User: I have a nanobody designed against a HigA family addiction module antidote from Duganella, possibly just one domain of that protein. How does it sit?

Target: MIEDKMRPIHPGEILREDFMVPLKMKPAAFATVLDLPLPVLSDVLNEKRSISAEIAAHIVRHFGGHVDFWLRLQKSYDDKTASLKPGQPGPARPAASS

Starting nanobody: EVQLVESGGGLVQPGGSLRLSCAASGRTDDTYAMGWFRQAPGQEREFVALIFGRTGIKDYSDSAKGRFTISRDNAKNTVYLQMNSLKPEDTGVYFCAAGDYTSSGGYYWGQGTQVTVSS

Predicted starting complex, target first:
């Protein structure tokens, strides 16, 4: 099976599918574990809220790892979804061939 | 607890390839990700690549992108790092790492395997 890493992957998918689901936690219990407000966590898990550095720090405090990983995922998602959305022009960029 | 054993390191010329393996044993059900870090003499351990256990989502450092590929064989609880187009700056000890749901903010580490890229 091909895992399509080319698609936009919101960090909430990883948090939900690689952490909350395998731990058999409901969102409320998961929010308590991470010391995050349930509405904030729920929005991340439903891919409606970006992972900020503060949210990433709560994840890392409990599970370990690096805040930079979560921030890289969020930036990748933001970049990919921005290129899919009309009407949000970025700064001019060089030609792709370099 | 989980135990990690790396293999596949060695001496290789610039432009060459190596494939590292990391066999995991013990309580592997409690790991959320496995990956690779490396450490050159006198340097801090730096991130290379990571693969998540359930989703299979992968992440790479800037220096690894395009040259290294992480993969996993779930049946063998083994993670691989295919390293192509190796450069002298890739020289170092490569450590397998596992993120564990139950650890207090740390990775489990293997013993390390030496990779030397020299002409």
């Amino acid at each position: 099976m091909i895992e399509d890493k080319m698609r936009p992957i919101h960090p909430g998918e990883i948090l939900r599918e690689d952490f909350m689901v395998p731990l058999k936690m409901k969102p409320a219990a998961f929010a308590t574990v991470l010391d995050l407000p349930l509405p904030v966590l729920s929005d991340v898990l439903n891919e409606k809220r970006s992972i900020s550095a503060e949210i990433a720090a709560h994840i890392v405090r409990h599970f370990g790892g690096h805040v930079d990983f979560w921030l890289r995922l969020q930036k990748s998602y933001d970049d990919k979804t921005a290129s899919l959305k009309p009407g949000q022009p970025g700064p001019a960029r060089p030609a792709a061939s370099s | 607890e989980v135990q990690l054993v790396e293999s596949g390191g060695g001496l290789v010329q610039p432009g060459g390839s190596l494939r590292l393996s990391c066999a995991a044993s013990g309580r592997t059900d409690d790991t959320y990700a496995m990956g690779w870090f490396r450490q050159a003499p006198g340097q801090e351990r730096e991130f290379v690549a990571l693969i998540f256990g359930r989703t299979g989502i992968k992440d790479y450092s800037d220096s690894a992108k395009g040259r290294f590929t992480i993969s996993r064989d779930n049946a063998k609880n083994t993670v691989y790092l295919q390293m192509n187009s190796l450069k002298p700056e890739d020289t170092g000890v490569y450590f397998c790492a596992a993120g564990d749901y139950t650890s207090s903010g740390g990775y489990y580490w293997g013993q390390g395997t030496q990779v030397t890229v020299s002409s």

Reply: Every structure and binding effect here comes from computation, not measurement. Numbering runs sequentially along each chain, without an antibody scheme.

The nanobody's CDR2 lies against the target's helical stretch around I14, E17 and D18 and reaches F69 and R72. CDR1 and CDR3 meet target F19 and F63, while framework F37 and F47 touch target H66 and R72. This design is our first reference, and all mutations are in the nanobody.

User: What does a round with F52I and G106N do?

Reply: F52 packs against target I14, D18, F19 and F69, while G106 grazes target G64. The pair is predicted to weaken binding. I52 keeps only D18 and F69, N106 finds no steady partner, and nanobody F47 and R54 lose contacts. Isoleucine may fit this hydrophobic patch poorly, though the mutations aren't separated.

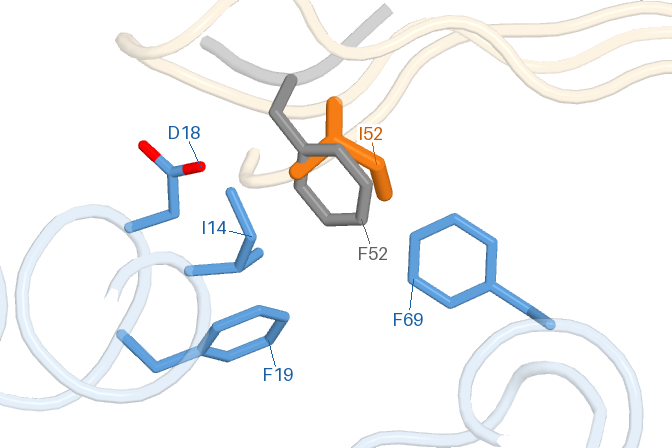
F52I beside target I14, D18, F19 and F69, with the old side chain gray, the new one orange and target residues blue. In every panel, a dashed line is a polar contact in that particular model; some don't hold up in repeat predictions, and the text doesn't count them.

User: And D59H with Y101D?

Reply: D59 touches target F69 and forms a salt bridge with R72. Y101 packs against target D18, F19, L23 and F63 and hydrogen-bonds to D18's backbone. Computed binding goes down sharply, and no reliable pose emerges. Losing the salt bridge or placing an acid near target D18 could each be responsible.

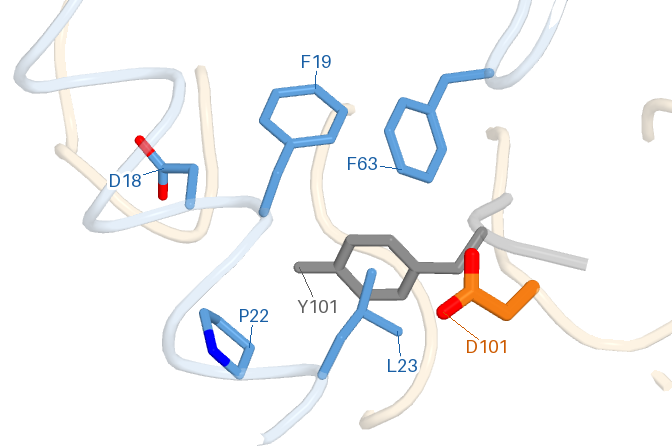
Y101D, laid onto the earlier pose, with target D18, F19, P22, L23 and F63.

User: What about T31I and A33L in CDR1?

Reply: Neither original residue has a steady target contact. The variant ranks about level, so the reference stays. The larger side chains make no lasting contact either, which probably explains it.

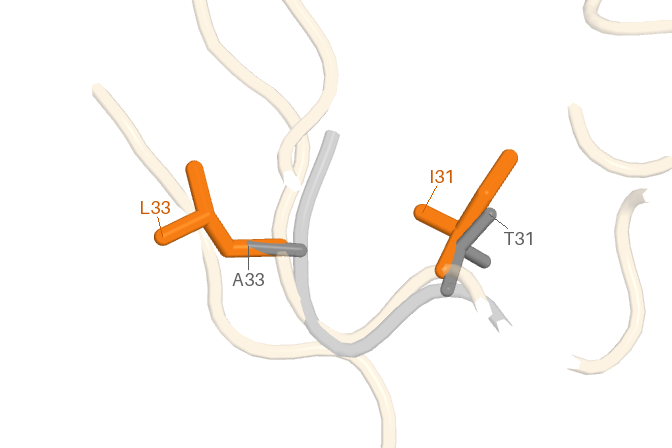
T31I and A33L, with no target residue close enough to draw.

User: How do Y32M and R54H fare?

Reply: Y32 rests on target F19 and hydrogen-bonds to F63's backbone. R54 forms a salt bridge with target E17, hydrogen-bonds to E17 and D18, and touches P22. The pair is expected to hurt badly, and the pose becomes uncertain. Methionine lacks the hydroxyl, and histidine lacks arginine's reach and dependable charge, so either could matter.

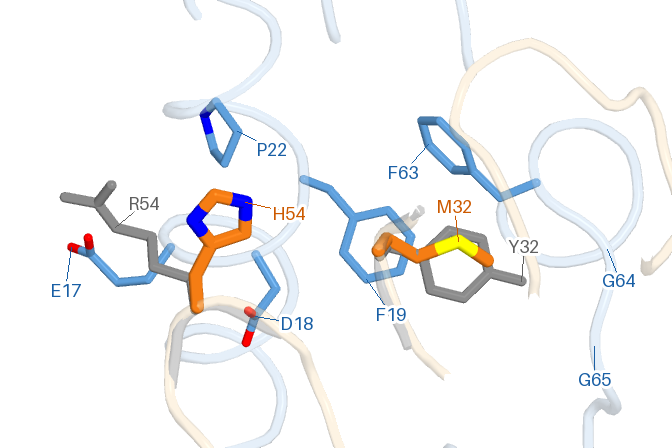
Y32M and R54H with target E17, D18, F19, P22 and F63.

User: Suppose we make G56K and Y107N.

Reply: G56 brushes target E3, and Y107 lies against target G65. This variant ranks lower. K56 forms no steady contact and N107 hardly reaches G65. A flat ring plausibly covers that glycine loop better than a small amide.

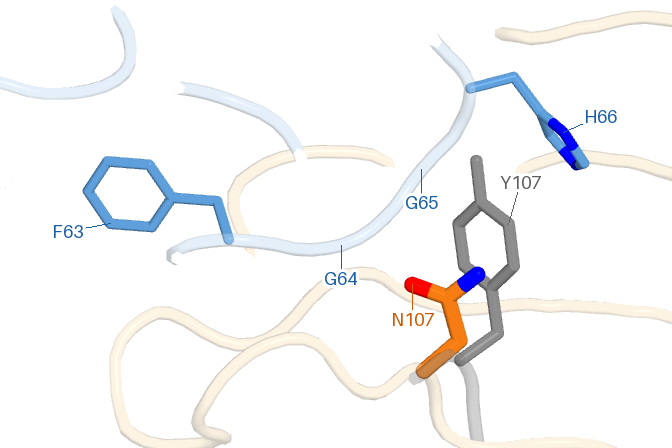
Y107N beside target F63, G64, G65 and H66.

User: What happens with F52L and I57V?

Reply: F52 sits on target I14, D18, F19 and F69, and I57 on target I9 and I14. The pair is expected to enhance affinity and becomes the reference. L52 keeps all but F19, and V57 trades I9 for M6. Nanobody T55 gains target I14, while F47 loses target R72. Leucine holds I14 where isoleucine didn't, so shape may matter, but neither mutation can claim the gain alone.

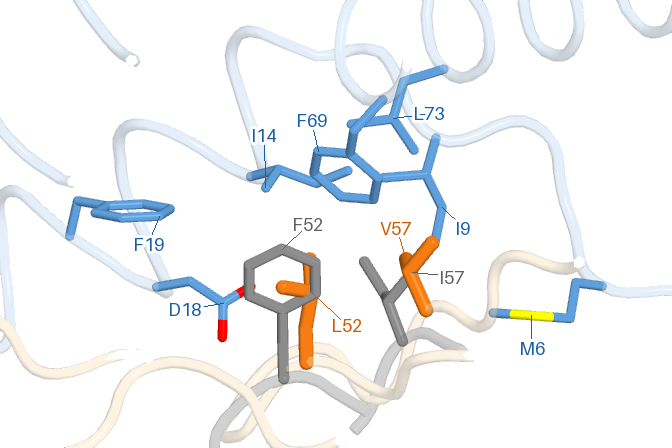
F52L and I57V with target M6, I9, I14, D18, F19 and F69.

User: From there, what about Y32I with D100A?

Reply: Y32 now packs against target F19 and F63, hydrogen-bonding to the latter's backbone, while D100 only skims F63. Predicted binding weakens greatly. I32 touches both rings but loses the hydrogen bond, A100 remains peripheral, and nanobody Y101 loses F19. Y32 may both anchor the interface and support Y101.

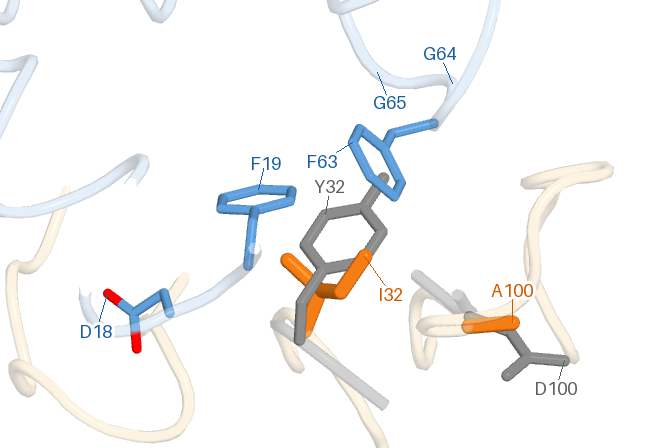
Y32I and D100A near target D18, F19, F63, G64 and G65.

User: And Y101F alone?

Reply: Y101 contacts target D18, F19, P22, L23 and F63, with a hydrogen bond to D18's backbone. The mutation is expected to reduce affinity. F101 retains all the packing but loses that bond, which points to the hydroxyl itself as valuable.

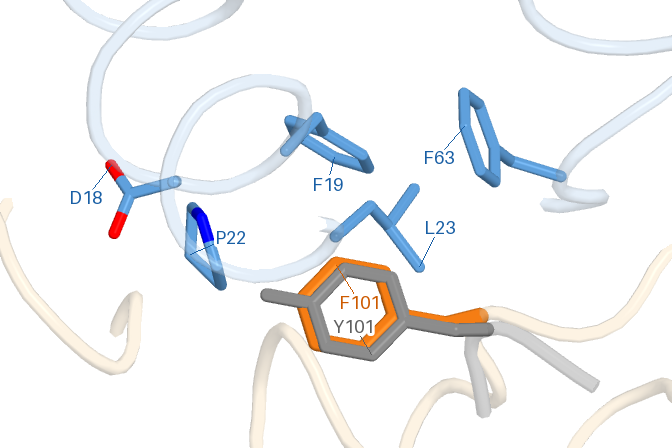
Y101F among target D18, F19, P22, L23 and F63.

User: What of Y101H with G105I?

Reply: Y101 has those same contacts, and G105 shares a backbone hydrogen bond with target H62. The variant ranks far lower and has no dependable pose. Histidine may be too short and polar for the tyrosine's site, and isoleucine may crowd the loop.

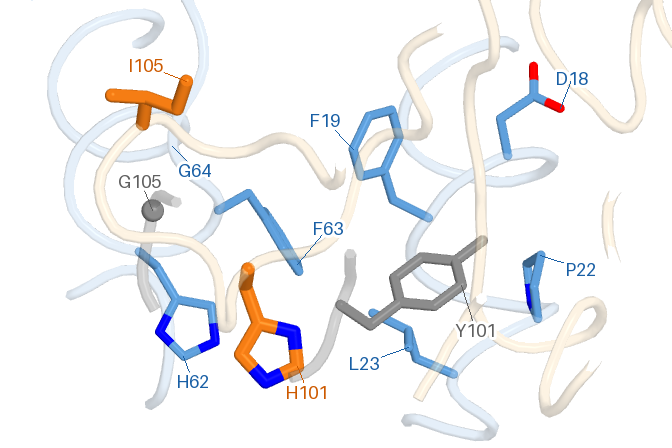
Y101H and G105I with target D18, F19, P22, L23, H62 and F63.

User: What does G99L do?

Reply: G99, in CDR3, has no steady target contact. The mutation is predicted to strengthen binding and joins the reference. L99 packs against target G64 and G65, probably filling empty space over their exposed backbone. Elsewhere, nanobody K58 gains a salt bridge with target E3.

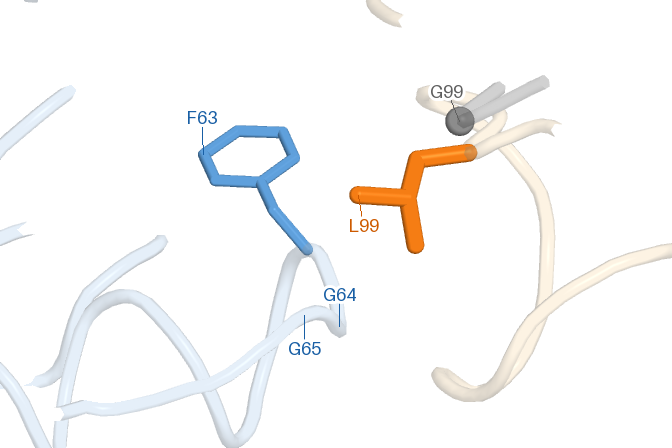
G99L beside target F63, G64 and G65.

User: How about L52S and Y107V?

Reply: L52 contacts target I14, D18 and F69, and Y107 covers target G65. Computed binding drops steeply, leaving no trustworthy pose. Both replacements are smaller, and serine is also polar, so lost hydrophobic packing is a likely cause.

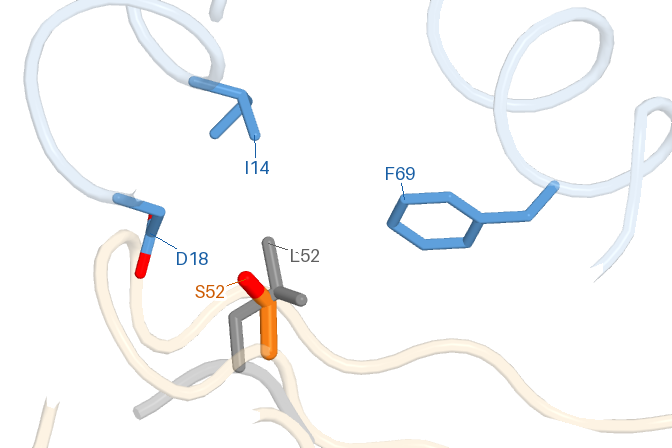
L52S, laid onto the earlier pose, with target I14, D18 and F69.

User: And T31I together with G53R?

Reply: T31 has no steady partner, and G53 just brushes target D18. The pair is expected to help, and both enter the reference. I31 still lacks a contact, and R53 only grazes D18. Nanobody R54 regains its salt bridge with target E17, while K58 loses its own with E3. Extra positive charge near E17 and D18 might help, but the contacts don't clearly explain the gain.

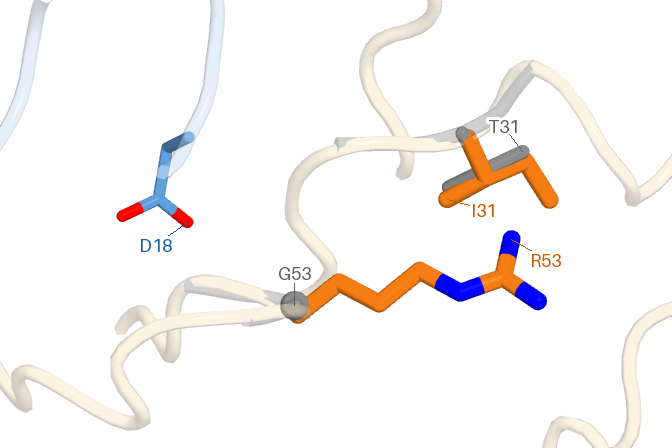
G53R and T31I, with target D18.

User: What comes of D59F and D100Y?

Reply: D59 packs against target F69 and R72 and pairs with R72's charge, while D100 skims target F63. This variant ranks lower. F59 touches F69 and L73 but loses the salt bridge, and Y100 stays marginal. Nanobody F47 and Y60 gain contacts as L52 and Y107 lose some. The added packing apparently doesn't repay those losses.

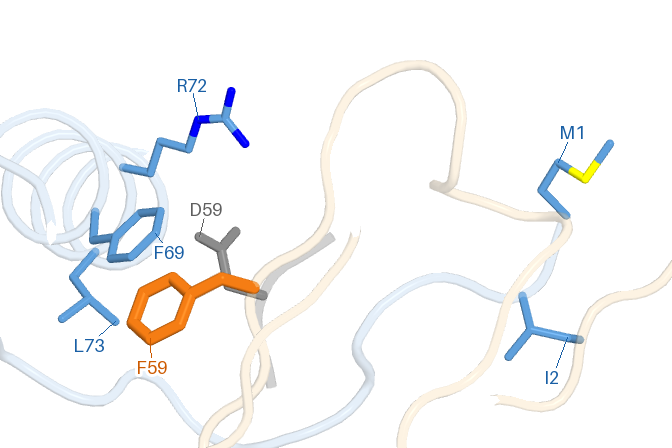
D59F with target M1, I2, F69, R72 and L73.

User: What about R54N with L99D?

Reply: R54 spans target E17, D18, V21 and P22, with hydrogen bonds and the E17 salt bridge. L99 covers target G64 and G65. Predicted affinity is greatly reduced. N54 keeps the hydrogen bonds but loses the salt bridge and most packing. D99 hardly touches the loop, and nanobody Y101 and Y107 also lose contacts. Both sites seem to want longer side chains.

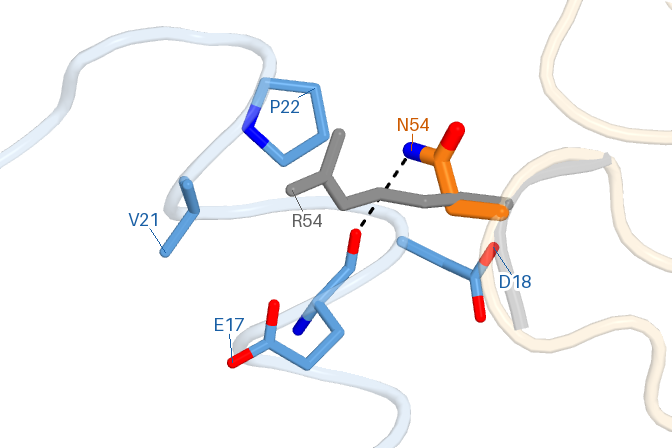
R54N beside target E17, D18, V21 and P22.

User: And L99H with Y101N?

Reply: L99 lies over target G64 and G65, and Y101 stretches from target D18 to F63. The variant ranks much lower. H99 swaps its packing for a hydrogen bond to F63's backbone, N101 keeps only L23, and nanobody Y32 and T55 each lose a contact. One new bond probably can't replace so much buried surface.

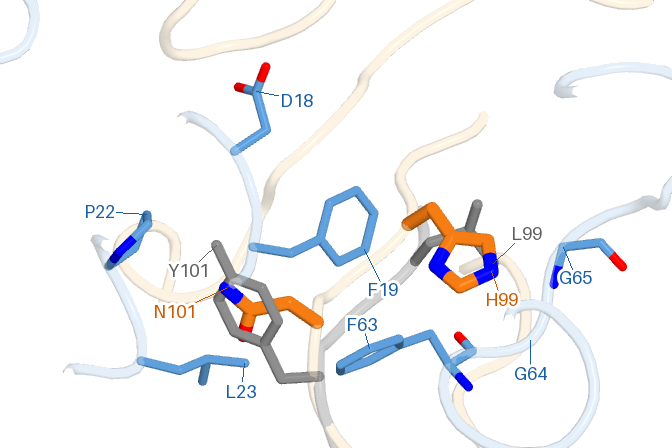
L99H and Y101N with target D18, F19, P22, L23, F63, G64 and G65.

User: What does L52R do by itself?

Reply: L52 nestles against target I14, D18 and F69. The mutation is expected to hurt severely, and no convincing pose is found. Although D18 is acidic, the site is largely hydrophobic and probably can't accommodate a long, charged side chain.

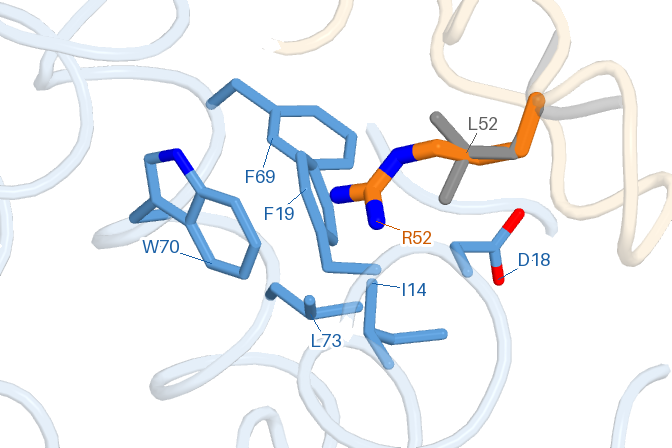
L52R, laid onto the earlier pose, with target I14, D18, F19, F69, W70 and L73.

User: How do Y32L and G105T do?

Reply: Y32 contacts target F19 and F63, including F63's backbone, and G105 now lightly touches the target around V60 to G65. Computed binding goes down. L32 packs against D18 and F19 without the hydrogen bond, and T105 has no steady contact. Nanobody L99 and Y107 both lose G65. The missing hydroxyl may contribute, as may a displaced CDR3.

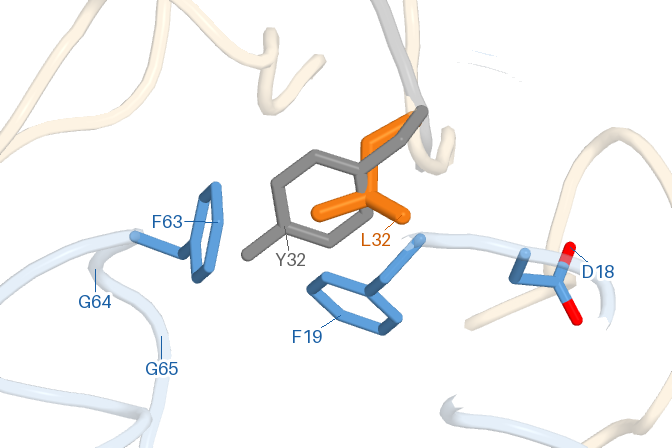
Y32L with target D18, F19, F63, G64 and G65.

User: Which design ranks highest overall?

Reply: The one carrying T31I, F52L, G53R, I57V and G99L. It ranks far above the start, with a confidently predicted interface.

Final nanobody: EVQLVESGGGLVQPGGSLRLSCAASGRTDDIYAMGWFRQAPGQEREFVALILRRTGVKDYSDSAKGRFTISRDNAKNTVYLQMNSLKPEDTGVYFCAALDYTSSGGYYWGQGTQVTVSS

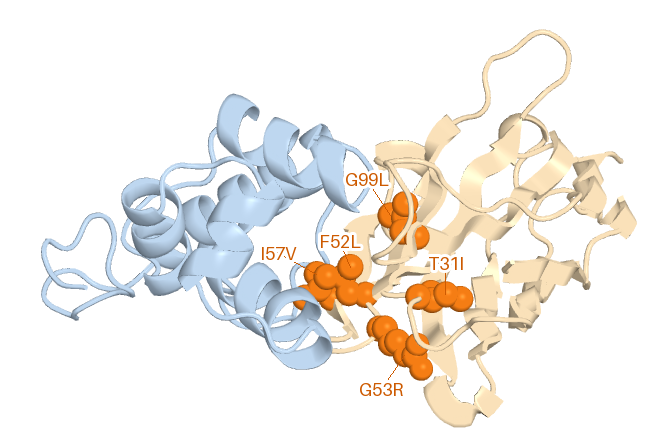
The final complex, with the target pale blue, the nanobody pale orange and side chains differing from the start as orange spheres.

User: So what does this target want from a binder?

Reply: The predictions favor hydrophobic packing supported by well-placed polar bonds. Nanobody position 52 suits leucine against target I14 and F69, alongside V57. Position 99 suits leucine over target G64 and G65, next to the ring of Y107. Tyrosines at 32 and 101 cover target F19 and F63 while hydrogen-bonding to the target's backbone. R54 and T55 hold the target's acidic E17 and D18, and D59 pairs with target R72.

The predictions argue against polar or charged residues at 52 and 99, shortening R54 or Y107, and giving up either tyrosine hydroxyl or the D59 salt bridge. Single mutations support this at 52 and 101, and support leucine over glycine at 99. The rest is inferred from contacts and paired mutations.